A minibinder and its mutants against a Tir chaperone family protein

The target was a Tir chaperone family protein from Gammaproteobacteria, and the binder was a helical miniprotein of 88 residues.

Target sequence: MEWSIVKAYQQTVSEWLSLAGEQQGVALSLGSDGHCCVPFGQDGECLIEVPDNDELQACYLYIPLLRLPDDAASQLQLTRSALELNMFGLVTGGSQISLDSRSNHLVLTFSSLIEMLDSTLFMQTLGEFLDLGVTLQAQLQSVLAQQKSPSQPSPLSGVIIPC

Starting design: SKALIAKRLLMKAFNQMATIIGKDDEEARRELKAFLKKAQSLTAEQIAEEGIKLFEEIKERFKGNPEKFAAMQATIEGFKRATKKLLQ

This is the structural model for those sequences.
Amino acid sequence: MEWSIVKAYQQTVSEWLSLAGEQQGVALSLGSDGHCCVPFGQDGECLIEVPDNDELQACYLYIPLLRLPDDAASQLQLTRSALELNMFGLVTGGSQISLDSRSNHLVLTFSSLIEMLDSTLFMQTLGEFLDLGVTLQAQLQSVLAQQKSPSQPSPLSGVIIPC
Amino acid sequence: SKALIAKRLLMKAFNQMATIIGKDDEEARRELKAFLKKAQSLTAEQIAEEGIKLFEEIKERFKGNPEKFAAMQATIEGFKRATKKLLQ
């Protein structure tokens, strides 16, 4: 048997998740660890986390956007694109694209103090965050696909290019 | 819509402000929360104008704390730039 949520602010977010899940026909709640995974799209998952921290009662949202490829040129282009998308906050809104070096992923992140939210704003924020996640996943995949098409061949040593 | 984007910008700025305030001014945090609820029915122009006014009023309460005052000013300038660009 799993443990119940022990903090009032964690229970509050779990109730908001339950309401969101009812609208989608799924059961959602925070686990005893303060986490919930929300599937979206074909293969997407959004992690929702409410840490047990009375000093900073915040809700965190995470969507893995793309695992960085191993080659340095693609990594550079993708990370530069992510920084450009973060600029001004108009594309990302109140979210940001971050690097999770442990998994080598670009990750869309959002956080808010729970006291600044209610059930309506939470569900609206979650829906918009998931939609943004889908959009940014597609944009970063497009950047990766462009990297596979040669735009300027390099005539540098070590590379043989037939004429 | 512009109103939706303005609300997202407001949410970011309010969370930044609330973090800077911490526990130093509980009333300021309550004022932020009240405005965020009111903003759900405001236009993008109203969100920008009234949000800036509220942020400036809160910042002035922290003029005795230069580090927090400067952080609040940076937050306000970012919000001003973003909302100005949105409303053009």

All structures and all statements about binding here came from calculation, and none from experiment.

The starting design rested mainly on its first two helices. Along helix 1, L4 lay against target E128, while R8, L9 and K12 met target G93, L90 and G94, respectively. Binder M11 touched target F110, binder F14 touched target M116, and binder N15 hydrogen-bonded to a target strand, at S112 and the backbone of L113. From helix 2, R29 formed a salt bridge with target E115, and K33 and L36 leaned on target M116 and L121. Helix 4 reached target L90 through K85. Each mutant was made from the running best, initially this design, and compared with it.

1. M11I left computed binding about the same. The methionine in helix 1 had rested on target F110, and isoleucine kept that contact while also reaching target L121. Small contacts were gained and lost elsewhere. The site appeared to accept either hydrophobic side chain, and the mutation was not kept.

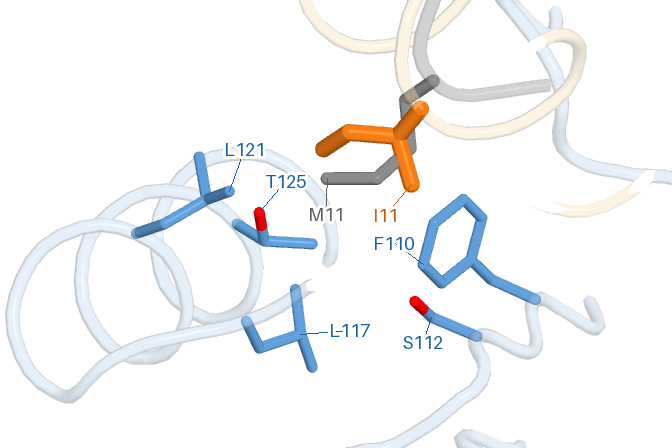
M11I is shown with target F110, S112, L117, L121 and T125, with the old side chain in gray, the new one in orange and target residues in blue. Each close-up shows one of several predicted models, with close polar atoms joined by dashes; the text counts only contacts that most of the models share.

2. K37R and K85L together had a neutral predicted effect. In helix 2, K37 had only grazed target D118, whereas arginine formed a salt bridge with it. In helix 4, leucine added target F88 to the existing contact with L90. Both pairings were chemically reasonable, but the extra contacts brought no net advantage, and neither mutation was carried forward.

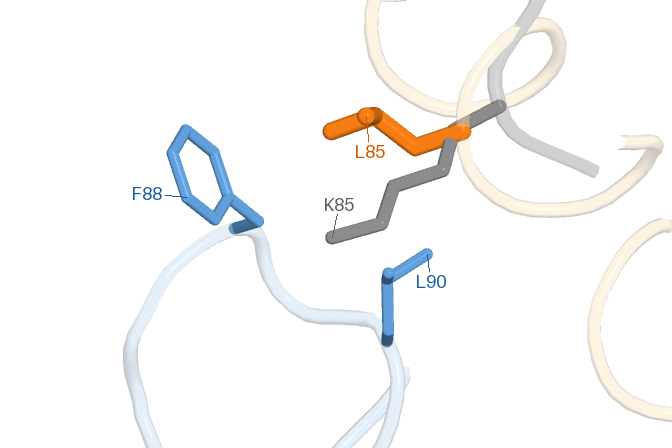
K85L is shown beside target F88 and L90.

3. The pair R29Y and Q40V, both in helix 2, was computed to be unfavorable. R29 had paired with target E115, and Q40 had lain at the fringe of target L121 and Q124. The mutant could not be placed reliably on the target, so its contacts were unknown. Loss of the salt bridge was a plausible cause, although this mutant alone could not separate the two mutations. Both were dropped.

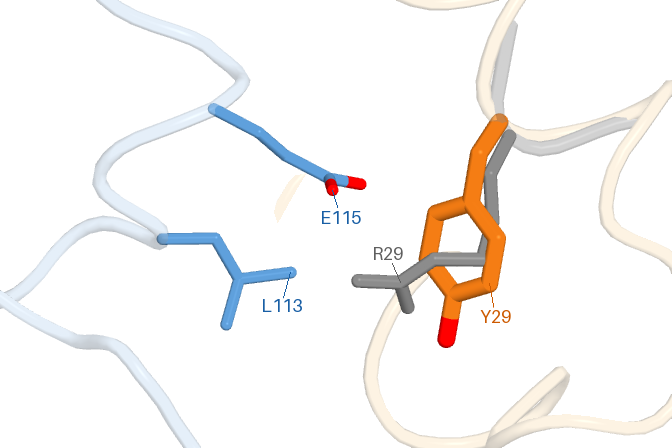
R29Y is shown near target L113 and E115, with the mutant laid onto the earlier design's pose.

4. With L32V, computed binding held level. The leucine in helix 2 had just brushed target M116, and the shorter valine made no lasting contact with the target. So marginal a contact had probably contributed little, and the starting design remained the running best.

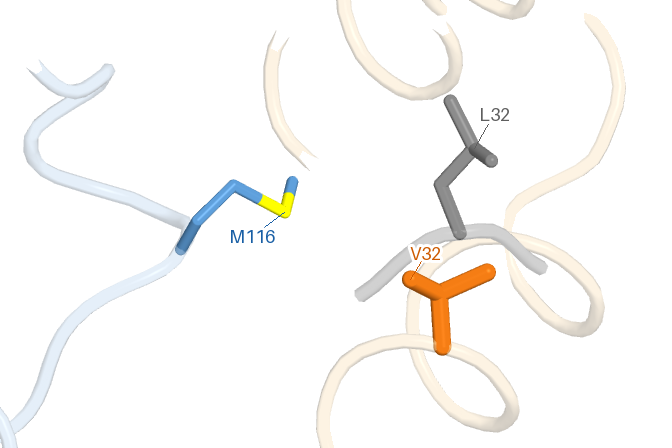
L32V is shown with target M116.

5. E45D combined with K85H was computed to be neutral. Position 45, in helix 3, had no consistent contact with the target as either acid. Histidine at 85 lay against target F88 as well as L90, just as leucine had, and again the broader contact brought no predicted benefit. Neither mutation was retained.

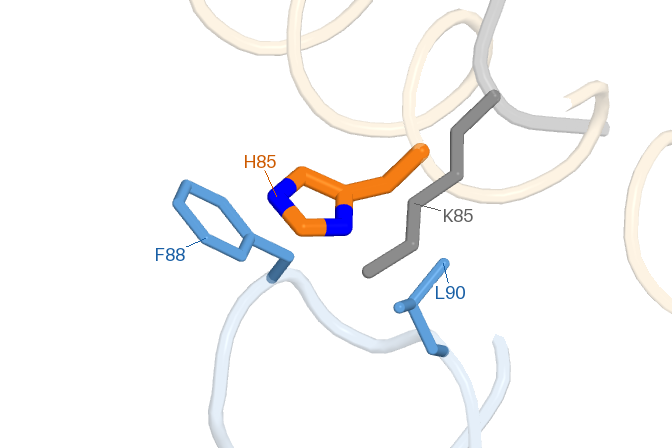
K85H is shown beside target F88 and L90.

6. When R29Y was made alone, computed binding went down. Arginine had both lain against target E115 and balanced its charge, while the tyrosine mutant gave no trustworthy bound arrangement and was discarded. This mutation was therefore enough for a loss without Q40V, most likely because a bulky, neutral ring could not replace the ion pair.

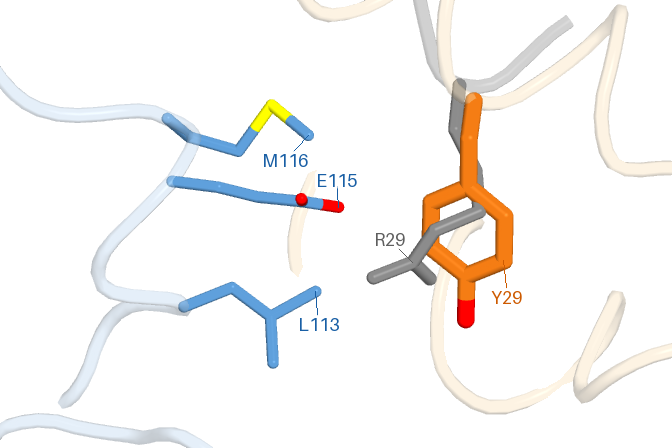
R29Y is shown with target L113, E115 and M116.

7. The predicted effect of K23N was negligible. Neither lysine nor asparagine in this binder loop engaged the target steadily. A hydrogen bond appeared elsewhere, from binder K33 to the backbone of target E115, but the running best stayed as it was.

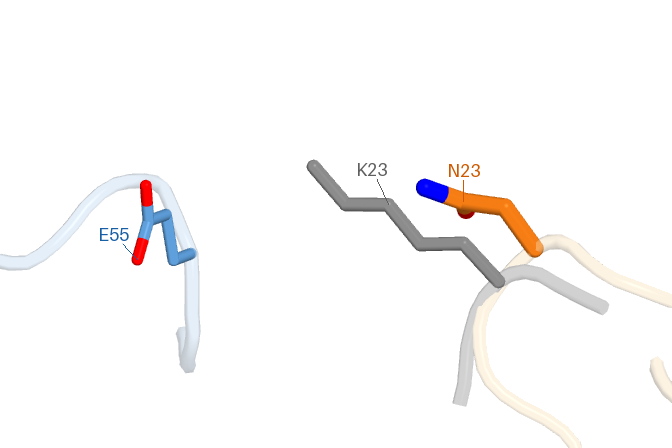
K23N is shown with target E55.

8. R29K was computed to be favorable, and this mutant became the running best. Like arginine, lysine lay against target E115 and formed a salt bridge with it. Set beside the tyrosine result, this suggested that position 29 needed a positive charge. The contacts did not explain why lysine did better than arginine.

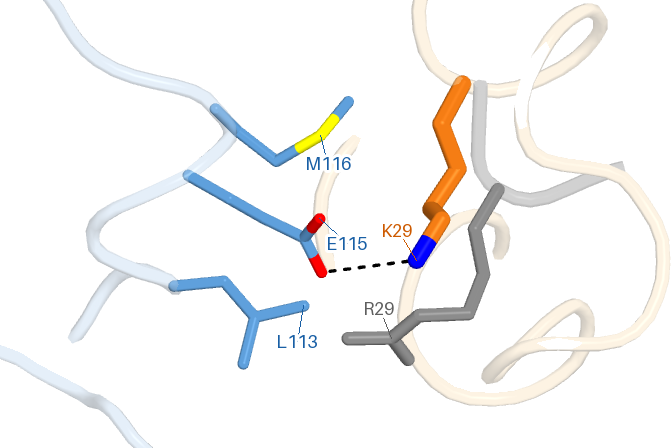
R29K is shown with target L113, E115 and M116.

9. M11L and K85H produced no appreciable change in computed binding. Leucine at 11 kept the contact with target F110 and added target L117. Histidine at 85 touched target F88 and L90, both of which lysine already reached in the running best. Position 11 again seemed tolerant of different aliphatic shapes, and neither mutation was adopted.

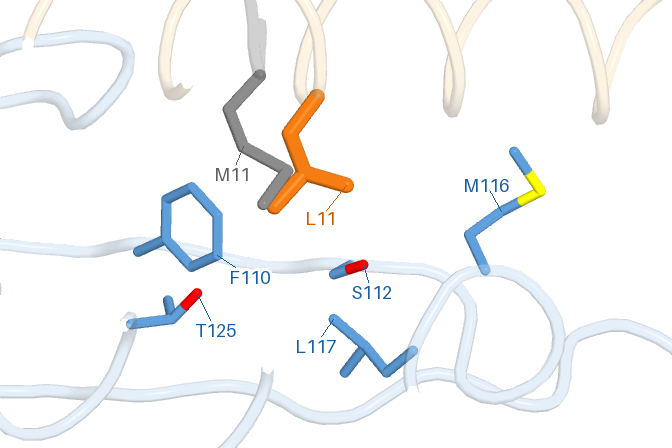
M11L is shown among target F110, S112, M116, L117 and T125.

10. For L4K with L9F, both in helix 1, the predicted effect was neutral. Lysine at 4 rested on target E128 as leucine had, without forming a salt bridge despite the opposite charges. Phenylalanine at 9 covered target L90 in addition to G89, but binder I5 lost its own contact with L90, so one contact may simply have replaced another. The pair was set aside.

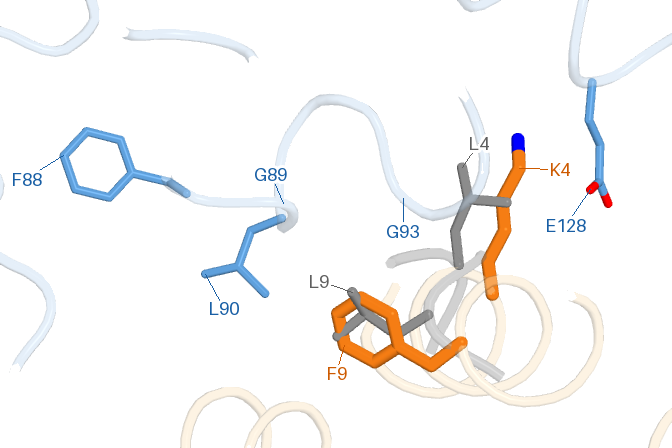
L9F and L4K are shown with target F88, G89, L90, G93 and E128.

11. L9P together with E26K had a negative predicted effect. L9 had touched target G89, and E26, in helix 2, had sat near the like charge of target E115. No dependable placement emerged for the mutant, and it was dropped. Proline lacks the amide hydrogen needed within a helix, so distortion of helix 1 was a reasonable suspicion. Lysine at 26 might have eased a repulsion, but neither mutation was tested alone.

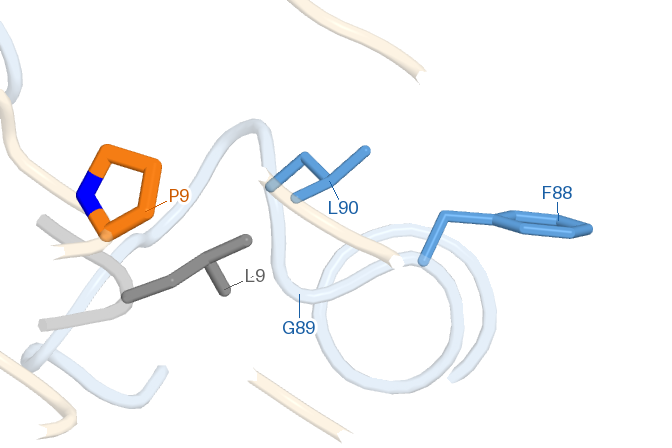
L9P is shown with target F88, G89 and L90.

12. With R8G, computed binding went up, and the mutation was carried forward. The arginine in helix 1 had lain against target G93 and L132. Glycine gave up those contacts, and its backbone instead hydrogen-bonded to the backbone of target G94. Although glycine usually costs a helix some stability, removing the side chain probably let the two main chains approach closely at this glycine-rich target loop.

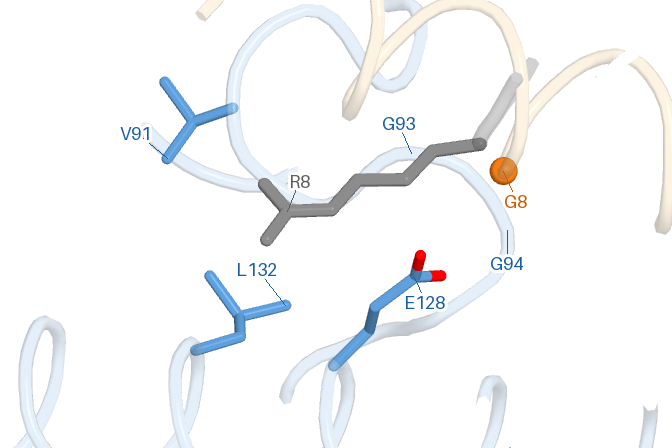
R8G is shown with target V91, G93, G94, E128 and L132.

13. T19A was computed to be neutral. Threonine and alanine at this helix 1 position each made only glancing contact with target L113, which suggested that the threonine's hydroxyl and methyl groups did little at the interface. The running best kept threonine.

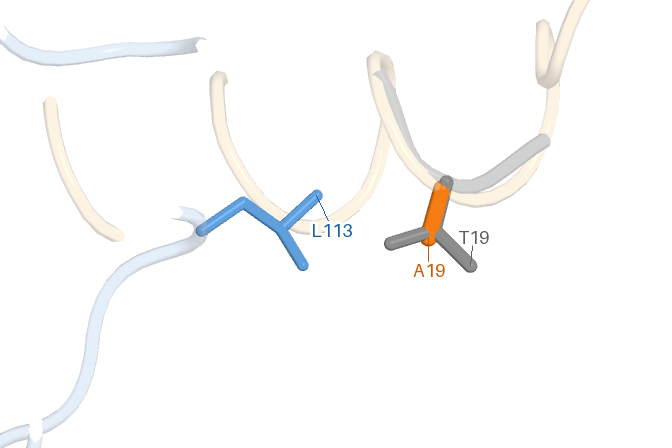
T19A is shown beside target L113.

14. The predicted effect of K7R with F14V was strongly positive, and both helix 1 mutations entered the running best. Arginine preserved the salt bridge that lysine had made with target E128. At 14, phenylalanine had by now only a faint contact with target M116, and the same was true of valine. The contacts did not account for so large a gain, and this mutant alone could not assign it to either mutation.

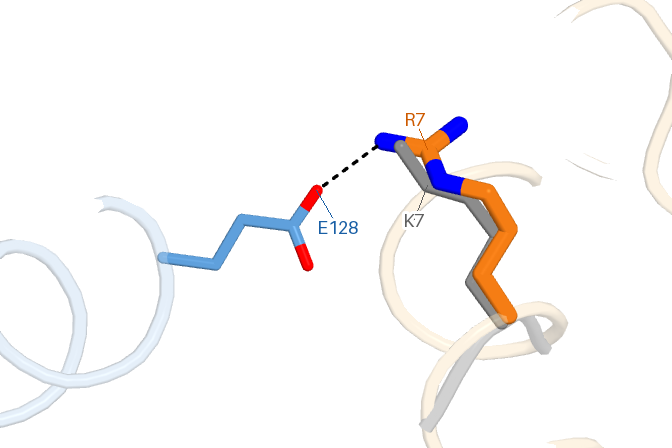
K7R is shown with target E128.

15. After K37V, computed binding was essentially unchanged. In the running best, this helix 2 lysine formed a salt bridge with target D118 and lay along target L121, whereas valine scarcely reached either. The ion pair thus seemed dispensable, perhaps because it only repaid the cost of stripping water from its charges. Valine was not adopted.

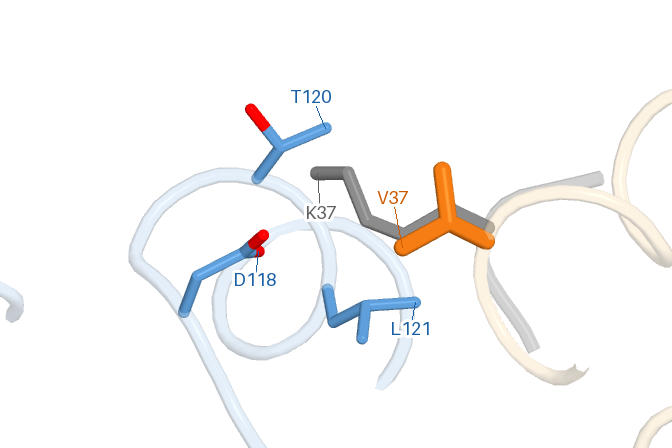
K37V is shown with target D118, T120 and L121.

16. I5T had no clear predicted effect and was not kept. Threonine, branched like isoleucine but smaller and more polar, maintained the contact from helix 1 to target L90. That contact apparently did not require a fully hydrophobic side chain.

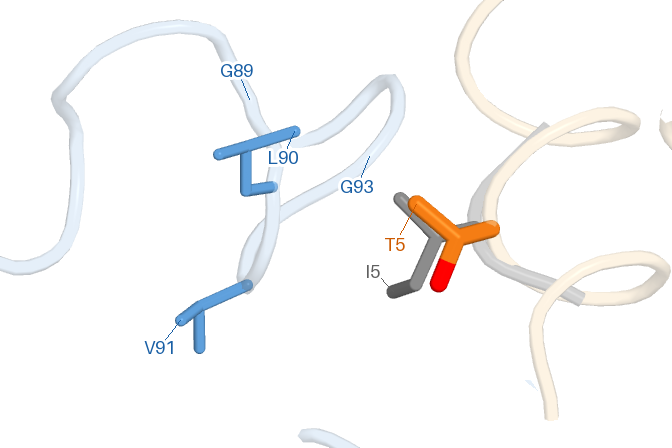
I5T is shown with target G89, L90, V91 and G93.

17. The reversion R7K was computed to be neutral, so arginine stayed. Either residue formed the salt bridge with target E128, and binder Q40 picked up a contact with target L121 in the mutant. Because V14 was still present, the result pointed to F14V as the main source of the gain in mutant 14. A smaller side chain may have let the helices settle better against the target, although the contacts did not show this.

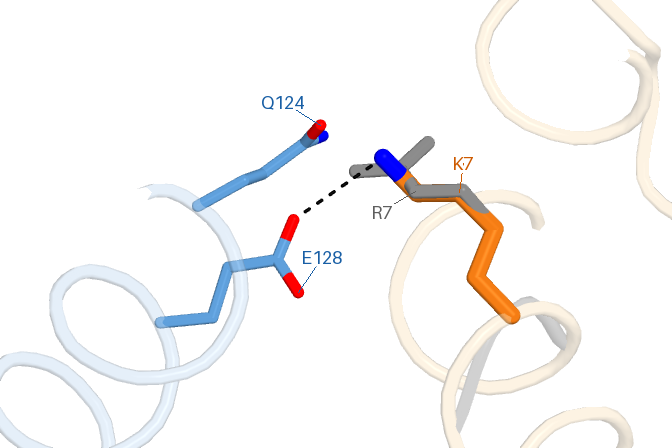
R7K is shown with target Q124 and E128.

18. L9R left computed binding about where it was. Arginine kept leucine's contacts with target G89 and G93 and added a hydrogen bond to the G93 backbone. Elsewhere, binder M11 and Q40 gained contacts with target L117 and L121, while binder K85 lost target L90. These changes may have offset one another, and the mutation was not retained.

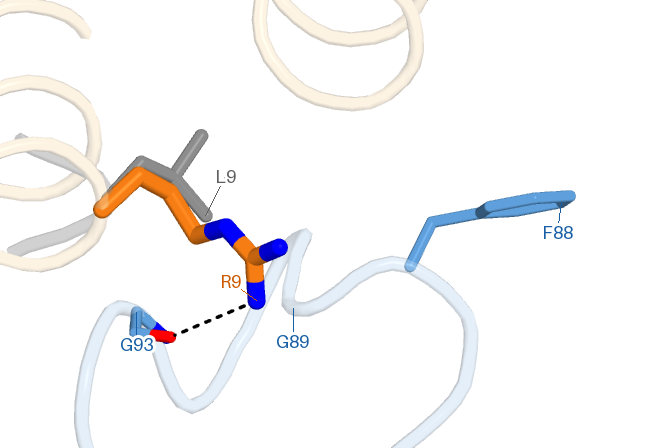
L9R is shown with target F88, G89 and G93.

The best design overall was mutant 14, which carried K7R, R8G, F14V and R29K. Its computed binding was far better than that of the starting design, and its interface was modelled with confidence.

Final design: SKALIARGLLMKAVNQMATIIGKDDEEAKRELKAFLKKAQSLTAEQIAEEGIKLFEEIKERFKGNPEKFAAMQATIEGFKRATKKLLQ

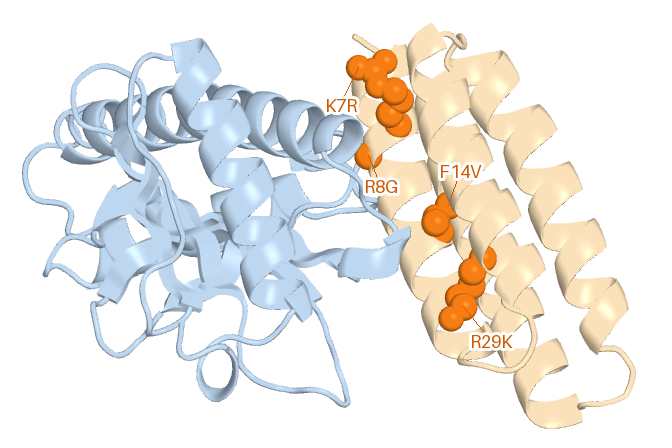
The whole final complex is shown with the target in pale blue, the binder in pale orange and the side chains that differ from the start as orange spheres.

Taken together, the predictions favored a binder whose first helix lay close to the target's glycine-rich loop and to the strand from F110 to L113. They preferred glycine at binder position 8, bonded through its backbone to target G94, and valine over phenylalanine at 14. Methionine, leucine or isoleucine served at 11 against target F110, and either lysine or arginine served at 7 opposite target E128. Binder N15 hydrogen-bonded to the target strand in both the starting and final designs, though it was never varied.

On helix 2, the predictions favored a positive charge at 29 facing target E115, with lysine the best residue tried. Binder K33 and L36, also never varied, covered target M116, L117 and L121. Binder positions 4, 5, 19, 32, 37 and 85 tolerated the substitutions tried, as position 9 did phenylalanine and arginine, and added contacts at such sites brought no predicted gain. The models argued against tyrosine at 29, against restoring the large side chains at 8 and 14, and, less certainly, against proline within helix 1.